The target is a DUF4296 domain-containing protein from Capnocytophaga, or possibly one domain of it.

Target sequence: MKKIIYIFALLLTVTACKKNIVPKPDKFLDEKQMENLLYDLAVLESMKVSQAQKLDSLQFNPQQFIYKKYAIDSLSLAQNMVYYASFPKEYDTIVKKVEKRIQLQRDSLIKAMNPSNNELKTETQPKEELKEELIK

The starting binder is a nanobody of 118 residues, numbered sequentially along the chain: QVKLEESGGGLVQAGGSLRLSCAASGRTSSIKNSGWFRQTPGKERELVAAIILATGITHYADSVKGRFTISRDNAKSTVYLQMNSLKPEDTAVYYCAAKLYTAPRLYWGPGTQVTVSS

Predicted complex (target, then binder):
Amino acid sequence: MKKIIYIFALLLTVTACKKNIVPKPDKFLDEKQMENLLYDLAVLESMKVSQAQKLDSLQFNPQQFIYKKYAIDSLSLAQNMVYYASFPKEYDTIVKKVEKRIQLQRDSLIKAMNPSNNELKTETQPKEELKEELIK
Amino acid sequence: QVKLEESGGGLVQAGGSLRLSCAASGRTSSIKNSGWFRQTPGKERELVAAIILATGITHYADSVKGRFTISRDNAKSTVYLQMNSLKPEDTAVYYCAAKLYTAPRLYWGPGTQVTVSS
């Protein structure tokens, strides 16, 4: 019993030391840049699922778009992913910010497409106000 | 000043697929959001799917998640609804709708009938 406890305590100290093994990448993305990159990836992944054939016809490459926008390559992106994976609490915070940002946009979409939020007050107003459809 | 016109409706057997199209004309660059609604007689119209045209972020009604896919082709000012694994309860008139950046209302197409036979 006590020997198992000492083994677990030793294992915990070894894992804490390994925290220093993952250095910052040379082309480091800070937390905000990482958030923006992950947001863009999530949006582009949605496009791939819904519009794969159209993206191919436009010869659009989502990975090349990301690399150009963030001035990184596939190696630099992978190094940043490994770096942030070694800080799982901080990484989870970034992922939750991305999820919240997308959810806020989805909530705004739902509200905007609700007919009751978009109805003109024509049901209780004179018919001449319907002439506002003649937008100049 | 946006005009919407649906196409692709029709009769299909349960388990089948249909693809609806909504072509927009006029001041199409002013469209922020697009969506598909459906309506059965005696019921209010129901939002089926919606999309933010600039980002591609979507929303689906729970009843169609995993079966229907909304998409867009901004170059053609066209929005699509791919309907798979159709059920008789999907039978309705389907309406395309658009929300502009500046207008306080939805623009509607005339609708297209979708009928799913068992």
């Amino acid at each position: 019993m006590k020997k198992i406890i000492y083994i677990f305590a030793l294992l915990l100290t070894v894992t804490a030391c390994k925290k220093n093994i993952v250095p910052k990448p040379d082309k480091f993305l800070d937390e905000k840049q990482m958030e923006n990159l992950l947001y863009d990836l999530a949006v582009l992944e949605s496009m791939k699922v819904s519009q794969a054939q159209k993206l191919d016809s436009l010869q659009f490459n989502p990975q090349q778009f990301i690399y150009k926008k963030y001035a990184i390559d596939s190696l630099s992106l992978a190094q940043n992913m490994v770096y942030y994976a070694s800080f799982p609490k901080e990484y989870d915070t970034i992922v939750k910010k991305v999820e919240k940002r997308i959810q806020l946009q989805r909530d705004s979409l739902i509200k905007a497409m609700n007919p009751s939020n978009n109805e003109l007050k024509t049901e209780t107003q004179p018919k001449e106000e319907l002439k506002e459809e003649l937008i100049k | 000043q946006v005009k919407l016109e649906e196409s692709g409706g029709g009769l299909v057997q349960a388990g089948g697929s249909l693809r609806l199209s909504c072509a927009a004309s006029g001041r199409t660059s002013s469209i922020k959001n697009s969506g598909w609604f459906r309506q059965t007689p005696g019921k209010e119209r129901e939002l089926v799917a919606a999309i933010i045209l600039a980002t591609g972020i979507t929303h689906y009604a729970d009843s169609v998640k995993g079966r229907f896919t909304i998409s867009r082709d901004n170059a053609k000012s066209t929005v699509y609804l791919q309907m798979n694994s159709l059920k008789p309860e999907d039978t309705a008139v389907y309406y395309c709708a658009a929300k502009l950046y500046t207008a306080p209302r939805l623009y509607w197409g005339p609708g297209t009938q979708v009928t799913v036979s068992s």

Every structure here is computed, and every verdict on binding comes from a prediction about the interface, not from a measurement.

The nanobody sits against a helix of the target. Its N33 in CDR1 and A50, I52, I57 and H59 in CDR2 cover the target's Q105, R106, L109, I110 and M113. Framework residues F37, L47 and W108, with L106 in CDR3, gather around the target's M113 and P115. On the other side, framework residues between T69 and D73 meet the target's S50, Q51 and K54.

Each round changes the binder and compares it with the reference, the best design so far.

Assume we introduce I to S at position 51 and I to F at position 52. Is binding predicted to drop? No, it is predicted to stay level. In CDR2, S51 only grazes the target's L109, as isoleucine does, and F52 still rests on target Q105 and L109. The pose shifts, trading some packing for backbone hydrogen bonds to target S50 and Q51. We keep the starting design.

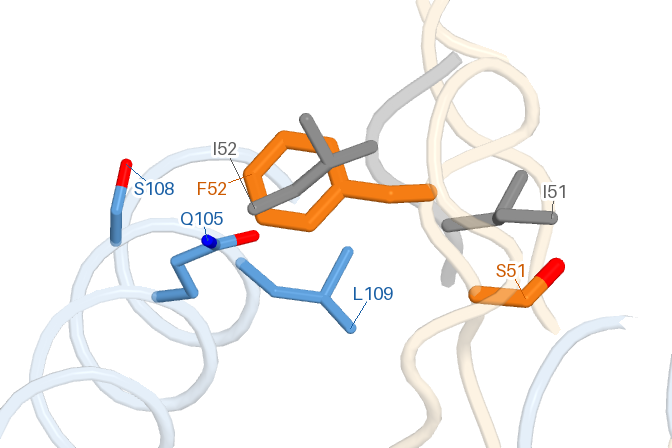
I to S at 51 and I to F at 52 near target Q105 and L109, with old side chains gray, new ones orange and target residues blue. Only one of the repeated predictions is pictured each time, with dashes for its possible hydrogen bonds; only those that persist from model to model count as bonds in the text.

Now evaluate N to Q at position 33 with I to G at position 57: better, worse or equivalent? Far worse, by prediction. In the reference, N33 lies on the target's L109 and M113, and I57 on its V43, Q105 and R106. The variant cannot be placed reliably. Losing a hydrophobic side chain that spans two helical segments is a plausible cause, though the glutamine may contribute.

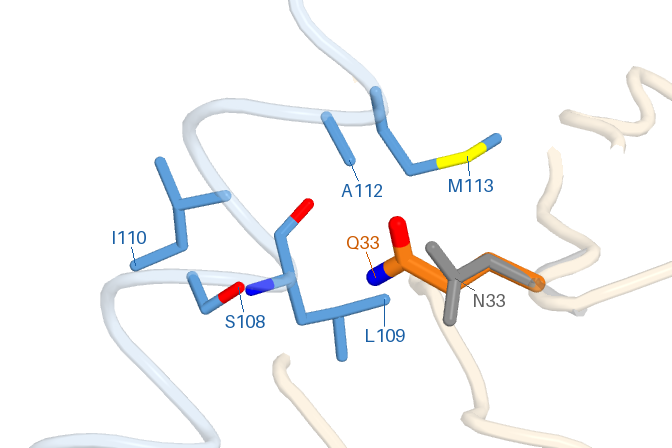
N to Q at 33, laid onto the earlier pose, near target L109, A112 and M113.

Tighter or looser after I to R at position 51 and Y to Q at position 107? Tighter, the prediction says. Where I51 only skims the target's L109, the long, polar R51 reaches target S50, packing against it and hydrogen bonding to it, backbone included. The pose shifts, and binder G56 and R72 also bond to S50. Position 107, in CDR3, has no lasting contact before or after, so arginine is the likelier cause, although it is not tested alone. Both changes enter the reference.

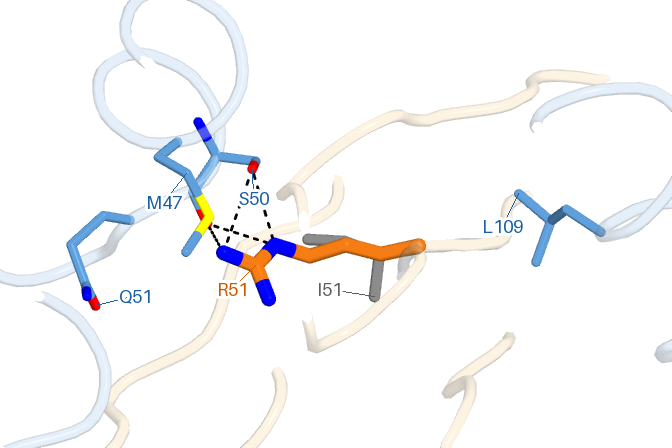
I to R at 51, with the old binder laid onto the new pose, near target S50, Q51 and L109.

Do R to T at position 51 and I to A at position 52 leave binding intact? Yes, and they are predicted to improve it. T51 gives up the arginine's bonds to target S50, and A52 gives up the packing on target Q105 and L109. Yet the backbone of binder L53 now bonds to target Q51, as does framework N74, while D73 settles on target Q53. Smaller side chains may let the loop seat differently against this polar patch. This becomes the reference.

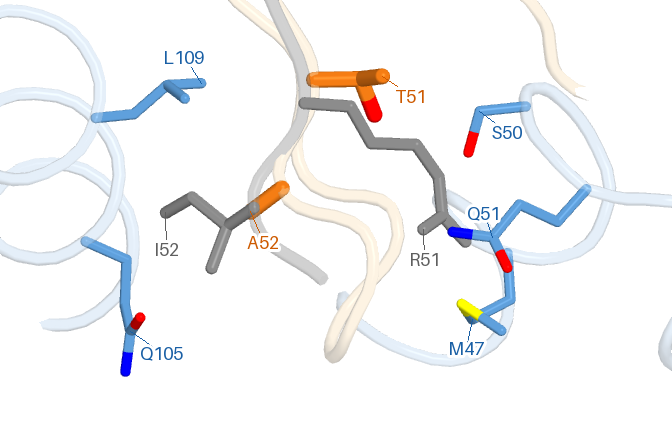
R to T at 51 and I to A at 52 near target S50, Q51, Q105 and L109.

Could T to P at position 51 and P to D at position 104 boost affinity? No, predicted binding falls sharply, and no trustworthy pose emerges. T51 has little contact to lose, but proline restricts the backbone and removes its amide hydrogen, which could distort CDR2. In CDR3, aspartate puts a charge where P104 lies against the target's N118 and L120. Either could be responsible, and both are dropped.

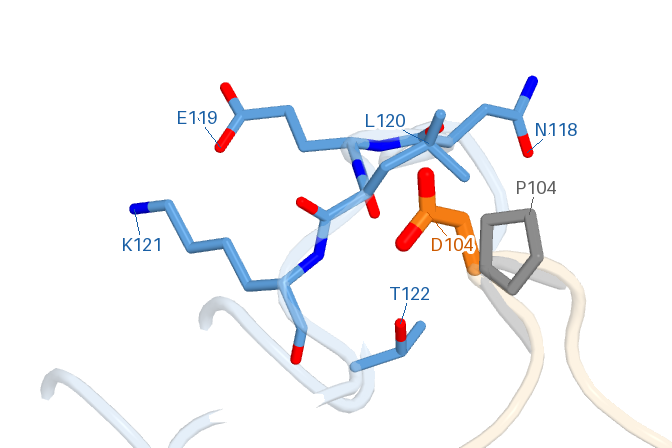
P to D at 104, laid onto the earlier pose, near target N118, E119 and L120.

Suppose we make G to K at position 56 and Y to N at position 101. Is binding predicted to drop? Yes, steeply. The backbone of G56 bonds to the target's S50, whereas K56 leans on target M47. The pose moves, and the backbone bonds from binder L53 to target Q51 and binder R72 to target S50 disappear. Position 101, in CDR3, holds no steady contact either way, so we suspect that this turn of CDR2 needs glycine's small size or flexibility.

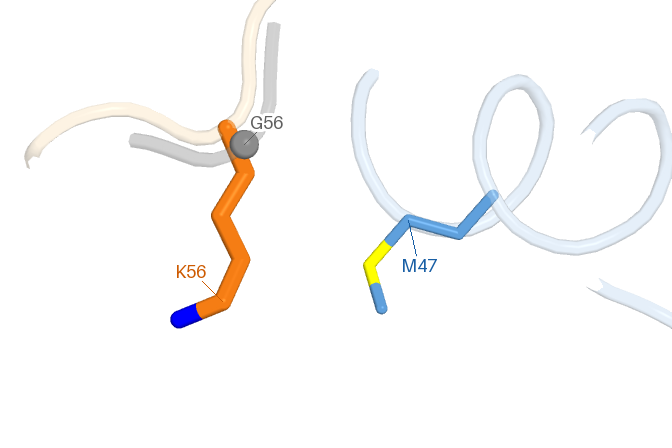
G to K at 56, with the old binder laid onto the new pose, near target M47.

How should we rate S to G at position 34 with P to I at position 104: better, worse or equivalent? A worse binder is predicted. Position 34, in CDR1, only brushes the target's M113 in either form. I104 keeps proline's contact with target N118 but loses L120. Both changes also free the backbone, which might make the loops less well organized. The reference stands.

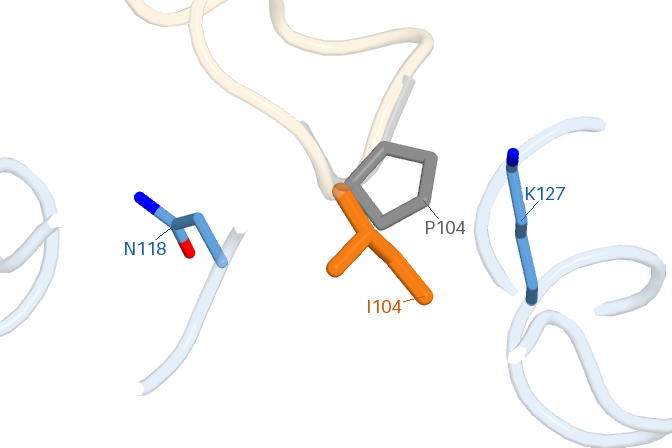
P to I at 104, with the old binder laid onto the new pose, near target N118 and K127.

Is binding tighter or looser with T to W at position 55 and G to L at position 56? Much looser, as modelled. T55 lightly touches several target residues, including V43 and M47, while the bulky W55 only grazes Q105. L56 rests on target M47, and the same backbone bonds to target S50 and Q51 vanish as with lysine. Two very different side chains giving one pattern strengthens the case for glycine, though tryptophan may add to the damage.

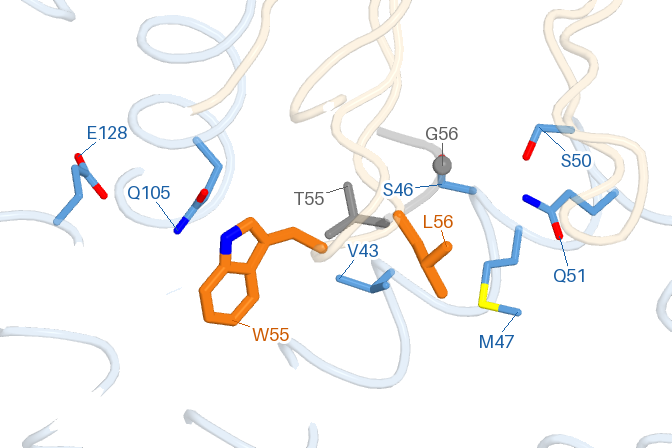
T to W at 55 and G to L at 56 near target V43, M47, S50 and Q51.

Does binding survive Y to R at position 101 and R to T at position 105? Yes, it is predicted to be essentially untouched. Neither residue at 101 engages the target steadily, and both at 105 merely skim its N118. These CDR3 positions appear peripheral. Binder P104 also slips off N118 at no evident cost. We carry neither change forward.

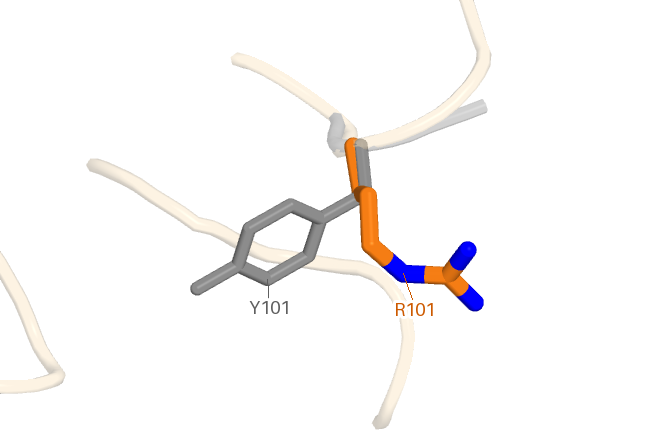
Y to R at 101, with the old binder laid onto the new pose and no target residue close enough to draw.

Might S to T at position 34 and T to I at position 51 raise affinity? No, predicted binding stays level. Position 34 remains at the fringe of target M113, and position 51 at the fringe of target S50 and L109. Binder K32 gains a salt bridge to target E123, but binder L53 and N74 lose their bonds to target Q51. The gains and losses may cancel, and the reference stays.

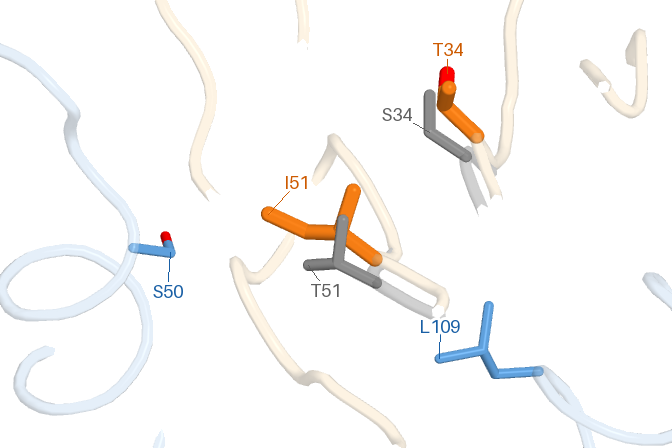
T to I at 51 and S to T at 34 near target S50 and L109.

Assume H to S at position 59 and Y to W at position 101. Does predicted binding drop? No, it holds steady. H59 covers the target's R106 and I110, while the shorter serine keeps only I110. W101 comes within light reach of target L120, E123, T124 and K131, and the salt bridge from binder K32 to E123 appears again. Either histidine's contact with R106 is dispensable or these additions offset its loss. Neither change is kept.

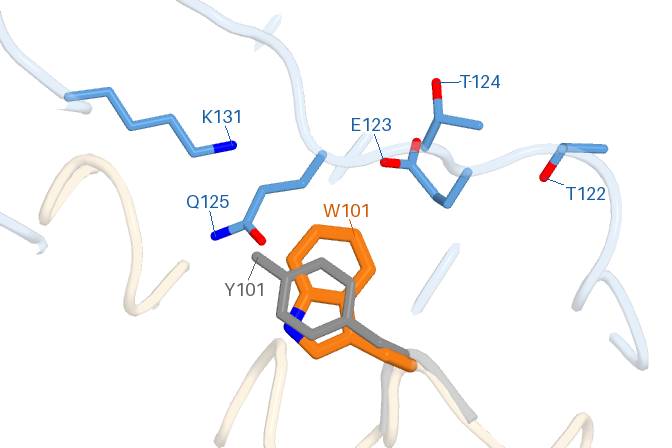
Y to W at 101 near target E123, T124 and K131.

Evaluate Y to W at position 101 with R to K at position 105: better, worse or equivalent? Equivalent, by prediction. This time the large tryptophan ring lies against the target's T124, Q125 and P126, where tyrosine has no stable contact. K105 keeps the charge and the faint touch on target N118. Extra packing on this possibly mobile stretch seems to buy little, so the reference remains.

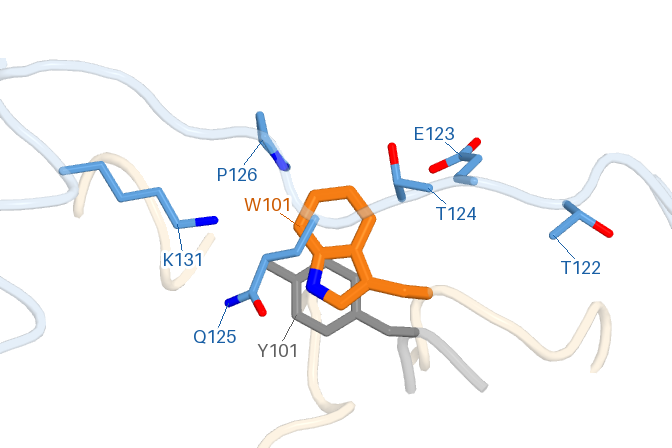
Y to W at 101 near target T124, Q125 and P126.

Tighter or looser after N to Y at position 33 and Y to R at position 101? Neither, really, in the prediction. Y33 keeps asparagine's contacts with target L109 and M113 and adds A112, so there is room for a ring on this hydrophobic face. R101 again finds no steady partner, and binder P104 leaves target N118 and L120. With no net gain, we keep the reference.

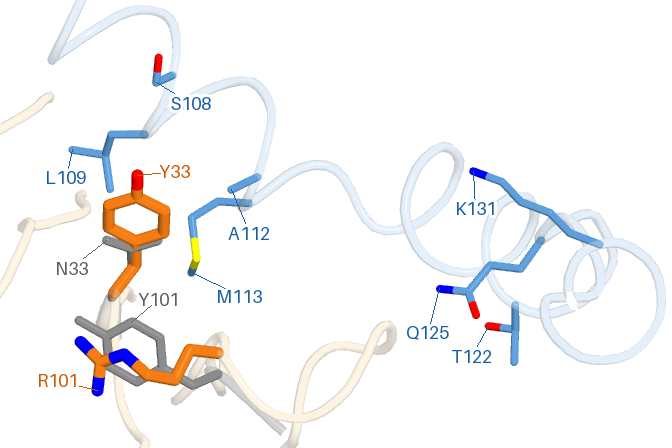
N to Y at 33 and Y to R at 101 near target L109, A112, M113 and Q125.

Do H to P at position 59 and L to S at position 106 leave binding intact? No, they are predicted to impair it. P59 adds target L109 to histidine's contacts, but neighbouring binder T58 loses its backbone bond to target R106. The small, polar S106 gives up leucine's packing on target M113 and P115, and binder L47 also leaves M113. A disturbed backbone or a poorly covered hydrophobic patch could each explain the loss.

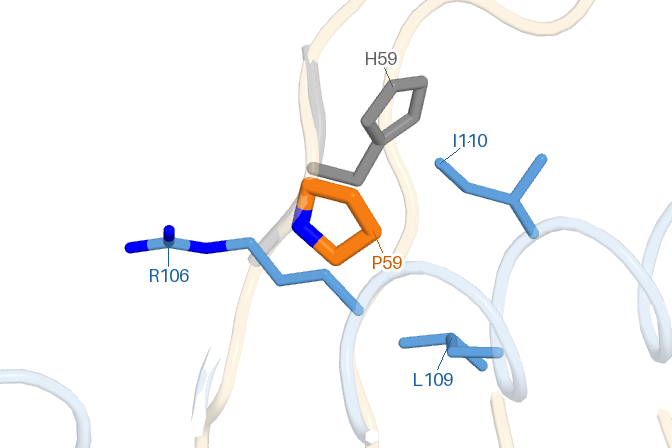
H to P at 59 near target R106, L109 and I110.

Could L to I at position 53 and T to S at position 58 strengthen binding? No, it is expected to stay level. Position 53 still bonds to target Q51, and position 58 to target R106. Both CDR2 residues use their backbones for this, which probably explains why conservative swaps pass unnoticed. The reference is unchanged.

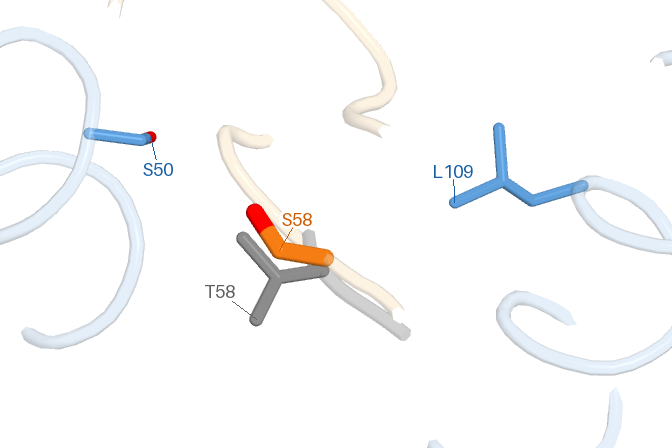
T to S at 58 with target S50 and L109.

Suppose we introduce T to I at position 51 and L to F at position 53. Is binding predicted to drop? No, it is predicted to rise. I51 packs against the target's S50 and Q51, where threonine makes only glancing contact, and F53 retains the backbone bond to Q51. Binder A52 settles on target L109 and T55 on target V43, while binder R72 replaces N74 in bonding to Q51. Isoleucine brings no gain when paired with T34, so phenylalanine may help seat the loop, but neither change is isolated. This is our new reference.

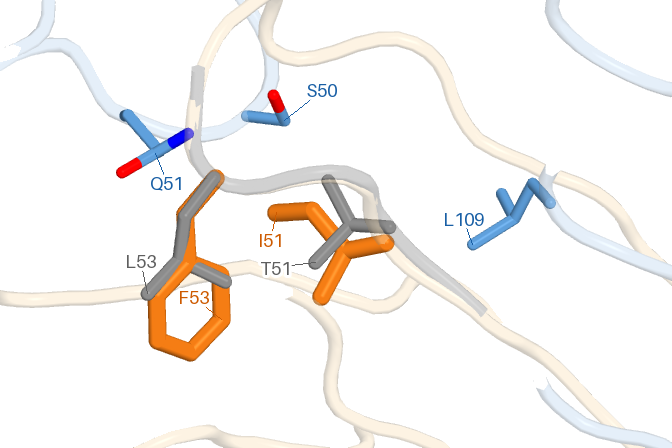
T to I at 51 and L to F at 53 near target S50, Q51 and L109.

Take F to L at position 53 with L to K at position 106: better, worse or equivalent? Worse, the model says. L53 loses the bond to target Q51, and binder I51 and A52 lose their packing, consistent with phenylalanine supporting this arrangement. K106 still touches target M113 and bonds to the backbone of target N114, but it abandons P115 and brings a charge to a nonpolar patch. Both changes are dropped.

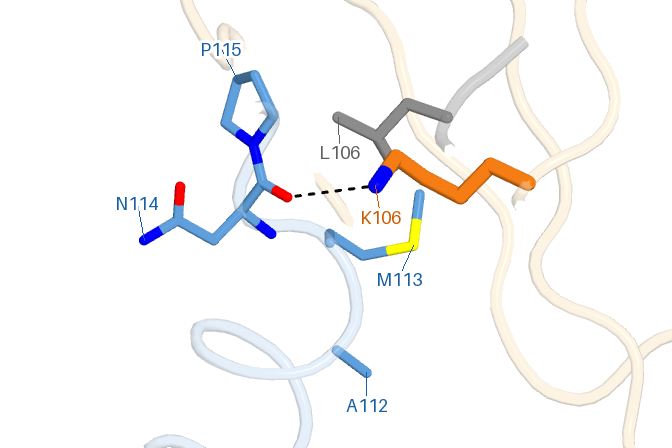
L to K at 106 near target M113, N114 and P115.

Tighter or looser with H to I at position 59 and A to F at position 97? Far looser, by prediction. I59 extends histidine's contacts to target L109 and M113, and F97, at the base of CDR3, presses on M113, which alanine hardly reaches. Meanwhile binder N33 comes off M113, F37 off target P115, and I57 off target R106. The added bulk may crowd a surface that is already well fitted.

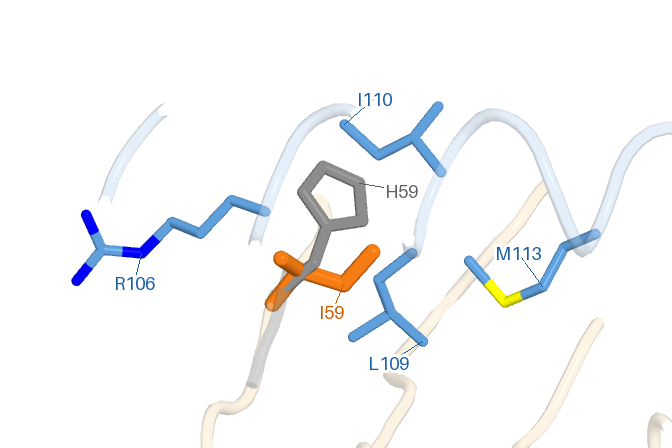
H to I at 59 near target R106, L109, I110 and M113.

The best design is therefore the reference with I51 and F53, predicted to bind far better than the start and with a confidently modelled interface. Position 51 has come full circle, leaving I to A at position 52, L to F at position 53 and Y to Q at position 107.

Final sequence: QVKLEESGGGLVQAGGSLRLSCAASGRTSSIKNSGWFRQTPGKERELVAAIAFATGITHYADSVKGRFTISRDNAKSTVYLQMNSLKPEDTAVYYCAAKLYTAPRLQWGPGTQVTVSS

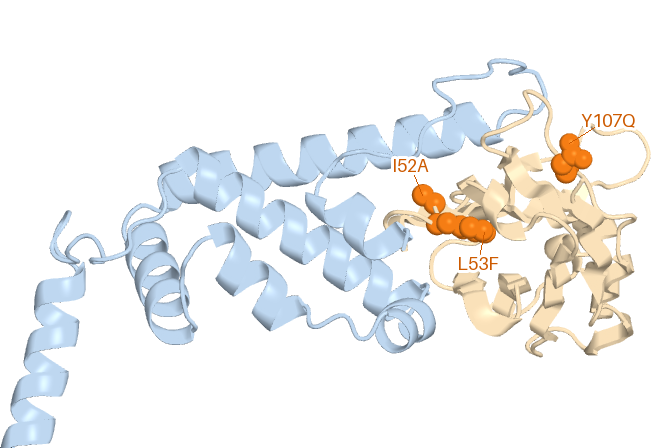
The final complex, with the target pale blue, the binder pale orange and side chains that differ from the start as orange spheres.

So what does this target want? The predictions favor snug, largely hydrophobic cover over its L109, I110, M113 and P115, supplied by binder N33, F37, L47, A50, H59, L106 and W108, with I57 against target Q105 and R106. They also favor backbone hydrogen bonds from binder positions 52, 53, 56 and 72 to the target's S50 and Q51. That arrangement does best with isoleucine at 51, a small residue at 52, an aromatic at 53 and glycine at 56. Binder positions 101 and 105 tolerate variety but offer little.

Since changes come in pairs, the warnings are inferences. The predictions disfavor bulk at 55, 56 or 97, stripping the side chain from 57, polar or charged residues at 106, proline at 51 or 59, and replacing the proline at 104. Above all, they favor keeping CDR2 seated on the target's S50 and Q51 over simply adding contacts.